Student: What surface does this minibinder cover on its target, the bacterial large ribosomal subunit protein uL22?

The target sequence is MQARATAKGIRIAPRKVRLVLDNVRNKDVSTALAILQNTPRNSSPVIYKLIQSAVANAMNRDSSADVDEMVIKEAYANEASTLKRFRPRAMGRASRIHKRSSHITIVVESAN

The 78-residue starting binder is QEKFEKGIEKNFEEEIAGLPEDIQEEAREVAKNADKASDEEVEAAMAKIEKQGAPEALLMFKDYFMIRRHRLLKEKNQ

Predicted structure:
Amino acid sequence: MQARATAKGIRIAPRKVRLVLDNVRNKDVSTALAILQNTPRNSSPVIYKLIQSAVANAMNRDSSADVDEMVIKEAYANEASTLKRFRPRAMGRASRIHKRSSHITIVVESAN
Amino acid sequence: QEKFEKGIEKNFEEEIAGLPEDIQEEAREVAKNADKASDEEVEAAMAKIEKQGAPEALLMFKDYFMIRRHRLLKEKNQ
């Protein structure tokens, strides 16, 4: 049985998110959460809460689910679309700072 | 599983701490009785949190409620 959670529009570049996701992919949930608690990166709290949401979803779908038996089966980030911000008359130095954003997905799997 | 539930409870309490105390207590009571809470009670608590403009608190309430309901129902089946 699988369950997932997705965080959309996270203002962290996908490459930076993937570095942290690589550390938790294929780990059991308890280990992944411990890794994130000791990983001082901006994406770590986001991924931590996202894992909790995926586990909550799994338990909601399956009354027999046990977090101690869950593993992180998929963990990936996709680039979020950048909405165009039109400022027809550039206000002097129109600073087009490209803030990369991510959609982050965690899939947990239970033996059931 | 008890360690996991304690972790999510801590995050829940942190996210709701900025809300009015009456909203905090309602959220706690609904989650405390998650196996018996009616859909109306859950929706009312969620609506009050949503009106505060606190989407993170709303998410943590939903997650904490589902985790507690799962545990409480599992205990009844033992």

Tutor: It covers a mostly helical surface of mixed polar and nonpolar residues, running from target Lys49 to Asn60, plus nearby Leu33 and the loop from Asp62 to Asp68. The binder meets it with helices 1 and 4. All structures here are modelled, so every effect on binding is a prediction rather than a measurement.

Student: Each candidate is compared with the running best, initially the starting design. How does I8H fare? Binder Ile8, in helix 1, rests against target Gln52.

Tutor: It is strongly disfavored by the calculation. The binder can no longer be placed reliably on the target, so there are no new contacts to interpret. A polar ring may fit poorly where a branched hydrocarbon sat.

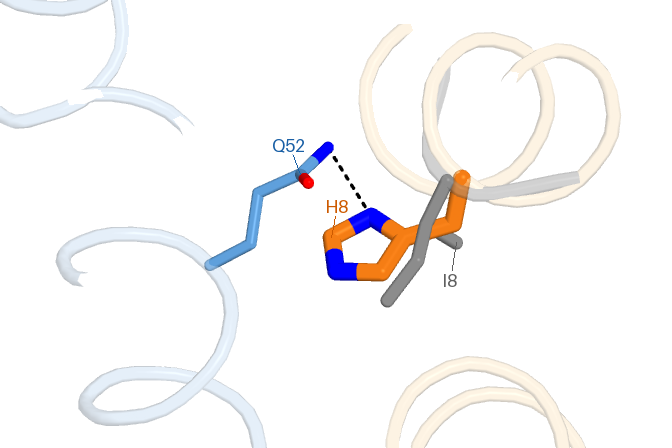
I8H beside target Gln52, with the old side chain gray, the new one orange and target residues blue. Each close-up shows one of several predicted models, with close polar atoms joined by dashes; some don't hold up in repeat predictions, and the text doesn't count them.

Student: What about I8V, replacing that same isoleucine against target Gln52?

Tutor: The modelled interface improves greatly, and this becomes the running best. Val8 still touches Gln52, although binder Ile67 loses contact with target Val55. Taken with histidine, this suggests a preference for a compact aliphatic side chain, but the contacts don't explain the size of the gain.

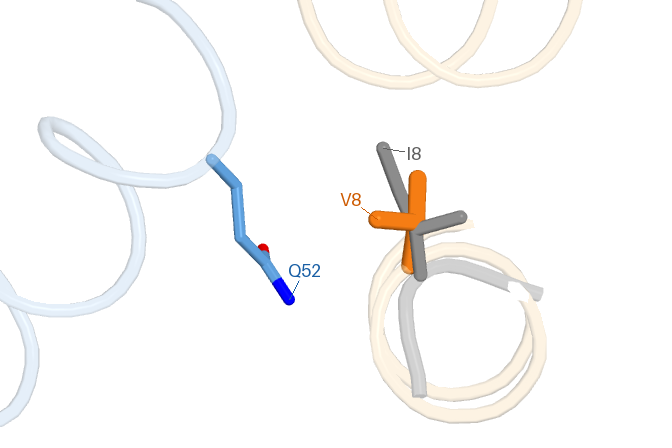
I8V beside target Gln52.

Student: Binder Gln1, in the terminal loop, touches target Val67 and hydrogen-bonds through its backbone to target Asp68. What does Q1F do?

Tutor: It brings a large predicted loss. Phe1 lies against target Met59 and Val67, but binder Ile67 loses Met59, and binder Lys74 loses its hydrogen bond to the backbone of target Ala65. The bulky ring may disturb the seating of helix 4.

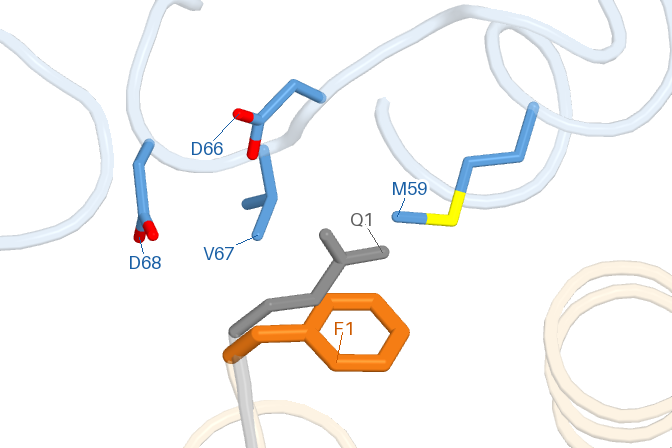
Q1F with target Met59, Asp66, Val67 and Asp68.

Student: And L59Q? Binder Leu59, in helix 4, only grazes target Ser53.

Tutor: The calculation favors it, so it joins I8V in the running best. Gln59 is just as marginal a contact for Ser53, leaving the result unexplained. Possibly a polar side chain suits the local surroundings better.

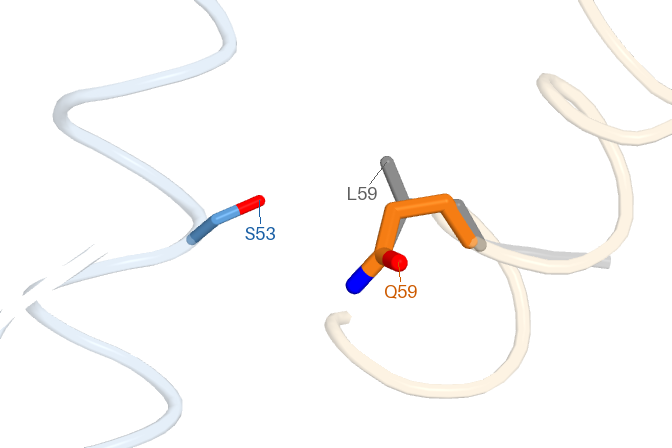
L59Q near target Ser53.

Student: Further along helix 4, binder Arg69 hydrogen-bonds to target Asn60. What happens with R69L?

Tutor: The modelled interface deteriorates sharply. Leu69 makes no consistent contact with the target. Leucine is shorter than arginine and its side chain cannot donate a hydrogen bond, so the missing link to Asn60 is the likely cause.

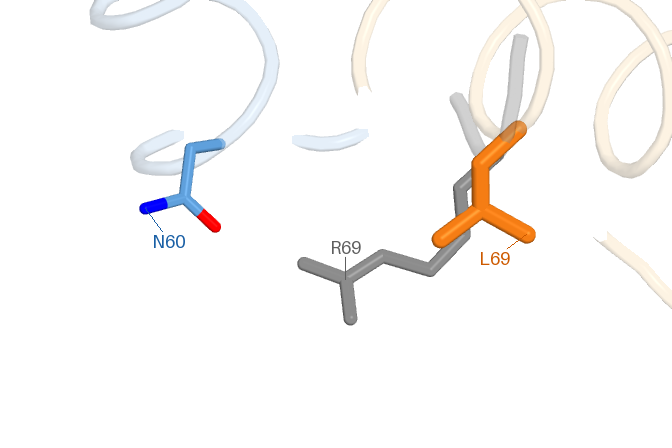
R69L near target Asn60.

Student: Binder Asn11, in helix 1, hydrogen-bonds to target Gln52. How does N11L compare?

Tutor: The prediction is essentially unchanged, and the running best keeps asparagine. Leu11 gives up the hydrogen bond and leans on target Tyr48 instead. Either the new packing offsets the lost bond or neither contributes much.

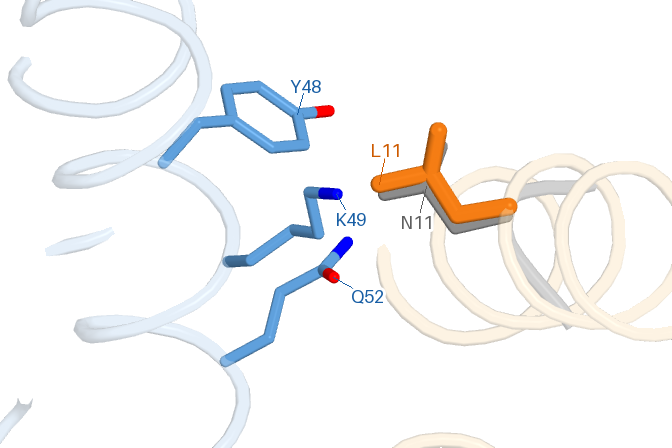
N11L with target Tyr48, Lys49 and Gln52.

Student: Binder His70, in helix 4, sits against target Met59 and Ser63 and hydrogen-bonds to the backbone of target Ala65. What follows from H70V?

Tutor: A predicted loss. Val70 keeps both packing contacts but cannot make the hydrogen bond. Binder Lys74 gains a bond to the backbone of target Ser63 and touches target Ser64, while binder Met66 loses target Ala56 and binder Arg69 loses target Asn60. Histidine's bond to the loop may help position the whole helix.

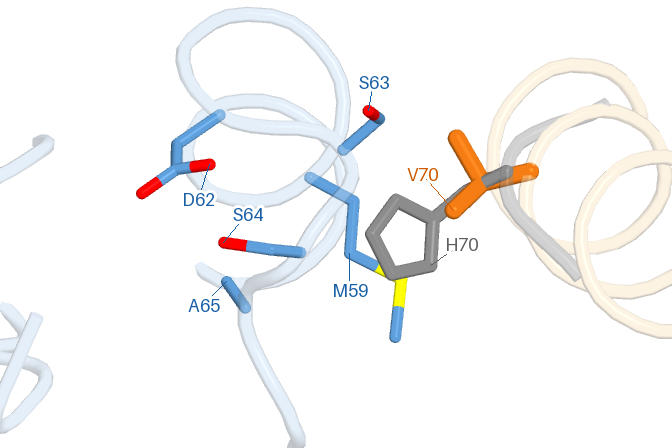
H70V with target Met59 and the loop from Asp62 to Ala65.

Student: What if that histidine, with its contacts to target Met59, Ser63 and Ala65, changes through H70K?

Tutor: That candidate is heavily disfavored by the calculation. Lys70 touches only Met59, and binder Met66, Ile67 and Arg69 lose their respective contacts with target Ala56, Met59 and Asn60. Lysine can donate hydrogen bonds, but its flexible, charged chain apparently cannot reproduce the ring's geometry.

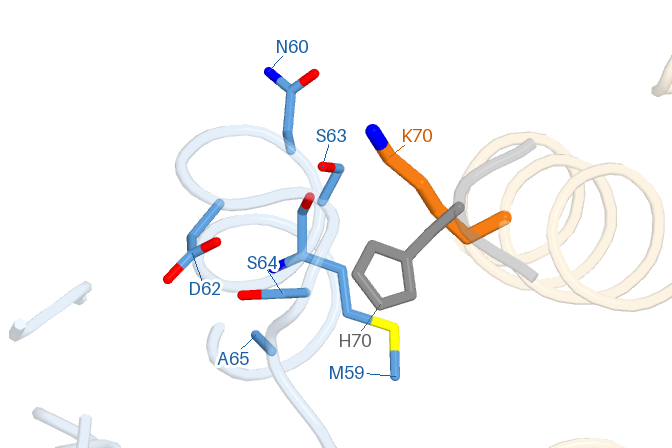
H70K with target Met59, Asn60 and the loop from Asp62 to Ala65.

Student: In helix 1, binder Phe4 nestles among target Leu33, Gln52, Val55 and Val67. How does F4L do?

Tutor: The modelled interface deteriorates greatly. Leu4 reaches only Val67, and the bond from binder Arg69 to target Asn60 disappears. Leucine is hydrophobic too, but it probably cannot span the patch that the broad ring covers.

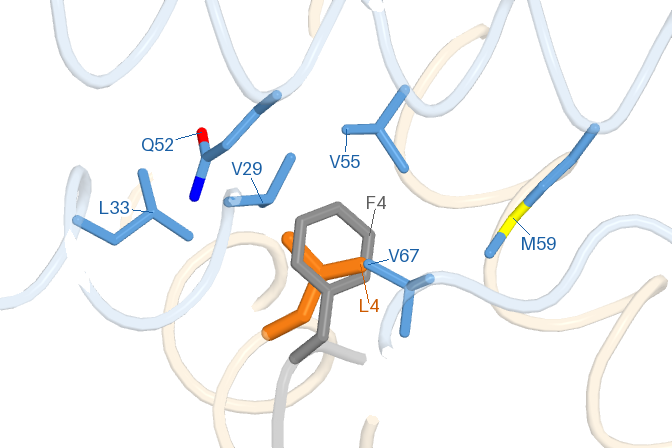
F4L with target residues including Leu33, Gln52, Val55 and Val67.

Student: Binder Ile67, in helix 4, lies against target Ala56 and Met59. What is the result of I67F?

Tutor: The predicted loss is large. Phe67 keeps only Met59. Binder Phe4 picks up target Val29, but binder Met66 loses Ala56 and binder Arg69 loses its bond to target Asn60. Alanine's small side chain lets helices approach closely, and a ring opposite it may wedge them apart.

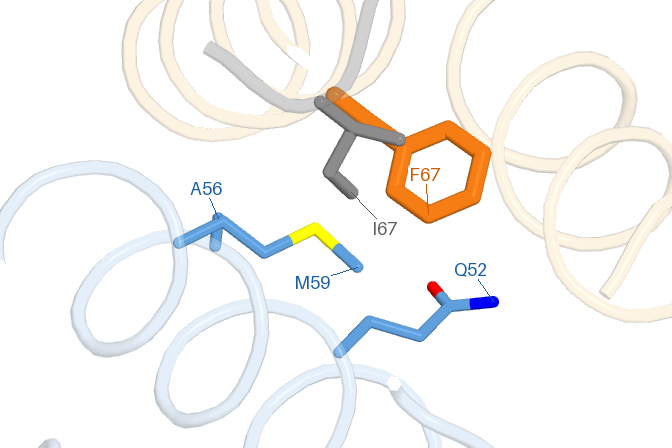
I67F with target Gln52, Ala56 and Met59.

Student: What about M60S? Binder Met60, also in helix 4, just brushes target Gln52.

Tutor: This gives a predicted gain and is carried forward with I8V and L59Q. Ser60 has no lasting target contact, while Gln52 now hydrogen-bonds to the backbone of binder Gly7 instead of to binder Asn11. The effect looks indirect: removing bulk may let Gln52 settle differently against helix 1.

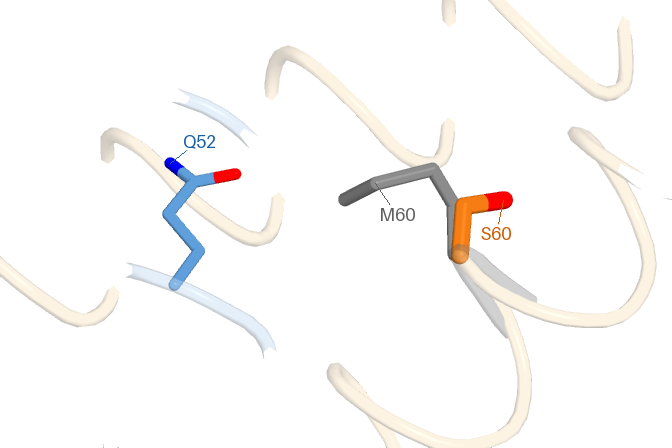
M60S near target Gln52.

Student: In this running best, binder Gln1 touches target Met59 and Val67. How does Q1S fare?

Tutor: The modelled interface improves, and the change enters the running best. Ser1 only skims target Val67 and Asp68. Since phenylalanine is disfavored here, a small polar residue may help by leaving room for neighboring contacts.

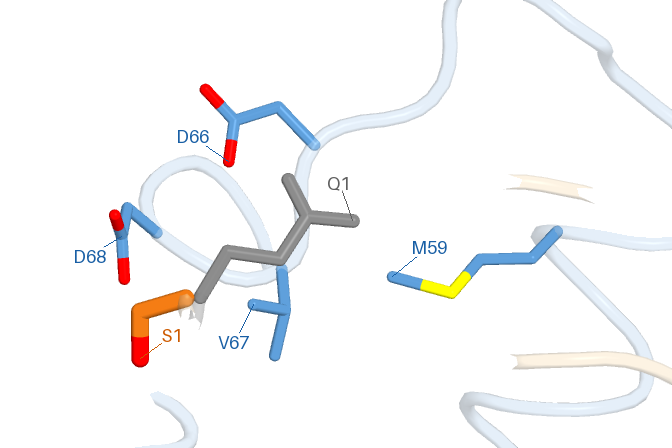
Q1S with target Met59, Asp66, Val67 and Asp68.

Student: Binder Phe4 still contacts target Leu33, Gln52, Val55 and Val67. What does F4V do?

Tutor: The calculation strongly disfavors it, and no dependable binding arrangement emerges. Valine is even smaller than leucine, so it presumably leaves much of this largely nonpolar patch uncovered.

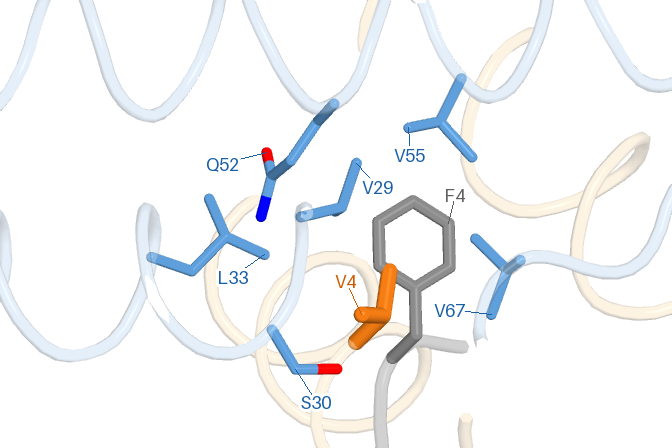
F4V with target residues including Leu33, Gln52, Val55 and Val67.

Student: And F4L in the present running best, where the ring has those same four partners?

Tutor: Again there is a large predicted loss, this time without a trustworthy placement of the binder. Leucine fares poorly both with and without M60S and Q1S, which suggests that the problem lies in its own fit.

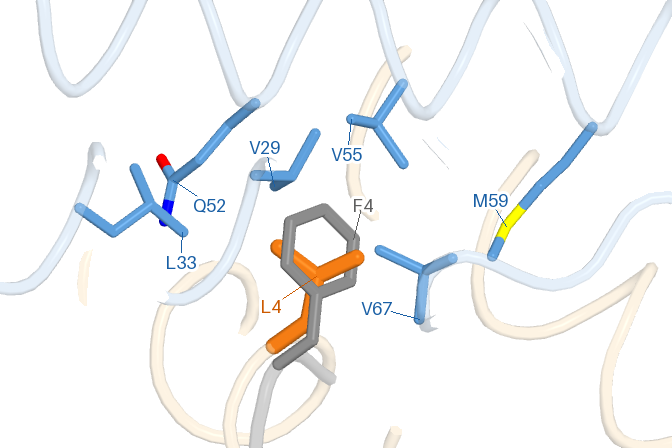
F4L with target residues including Leu33, Val55, Met59 and Val67.

Student: How about F4M, putting methionine in place of the ring on that patch?

Tutor: The modelled interface deteriorates severely, and the binder's position is again uncertain. Methionine offers length and flexibility but no flat face. All three replacements point toward a need for phenylalanine's size and shape, beyond hydrophobicity alone.

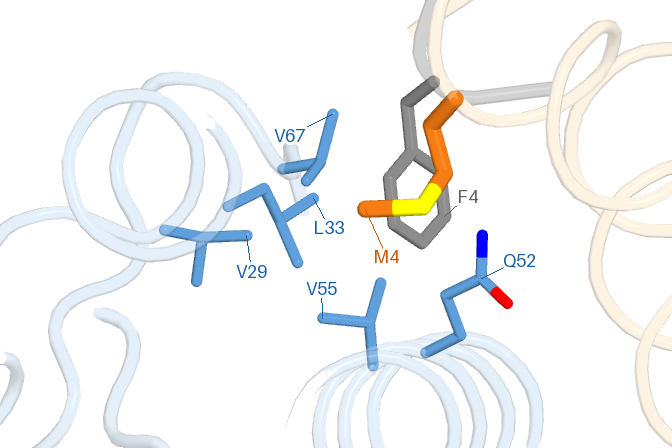
F4M with target Val29, Leu33, Gln52, Val55 and Val67.

Student: Binder His70 now touches target Met59 and Ser63 and hydrogen-bonds to the backbones of target Ser63 and Ala65. What comes of H70F?

Tutor: It is strongly disfavored by the calculation. Phe70 touches all three residues but makes neither hydrogen bond, and binder Lys74 loses its bond to Ala65. Alongside valine and lysine, this suggests that the site needs a compact ring and hydrogen bonding together.

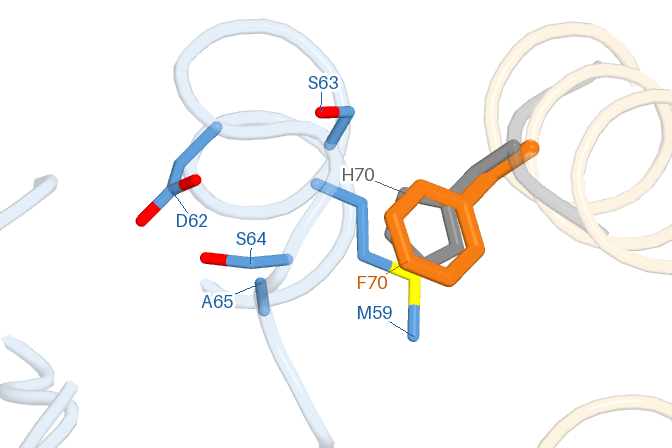
H70F with target Met59 and the loop from Asp62 to Ala65.

Student: Binder Lys74, near the end of helix 4, hydrogen-bonds to the backbone of target Ala65. What about K74N?

Tutor: The modelled interface holds about level, so lysine stays. Asn74 bonds to the backbone of target Ser63 instead, and one link to the loop plausibly substitutes for the other.

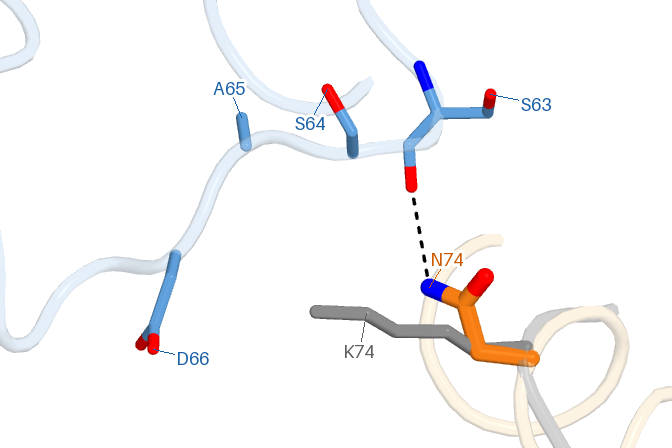
K74N with target Ser63, Ser64, Ala65 and Asp66.

Student: Which candidate ranks best overall?

Tutor: The one combining Q1S, I8V, L59Q and M60S. It shows a large predicted gain over the start, and its interface is modelled with confidence.

Its sequence is SEKFEKGVEKNFEEEIAGLPEDIQEEAREVAKNADKASDEEVEAAMAKIEKQGAPEALQSFKDYFMIRRHRLLKEKNQ

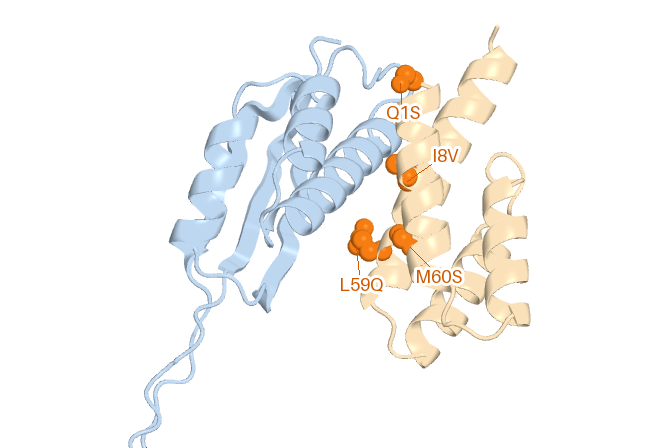
The whole final complex, with the target pale blue, the binder pale orange and the side chains that differ from the start as orange spheres.

Student: So what does this target want from a binder?

Tutor: On helix 1, the predictions favor the broad ring of Phe4 across target Leu33, Gln52, Val55 and Val67, with compact Val8 against Gln52. On helix 4, they favor branched Ile67 against target Ala56 and Met59, the long donor Arg69 reaching target Asn60, and His70 both packing and hydrogen-bonding to the target loop. The model also has binder Glu15 in a salt bridge with target Lys49, binder Asp63 bonded to target Ser53, and binder Met66 against target Ala56 and Asn60, though no candidate varies those three.

Where the binder hardly meets the target, the predictions favor polar side chains: serine at positions 1 and 60, and glutamine at 59. Binder positions 11 and 74 each tolerate a change of partner. The calculation disfavors bulky rings at binder positions 1 and 67, histidine at 8, nonaromatic substitutes for Phe4, and replacements that give up the hydrogen bonds of Arg69 or His70.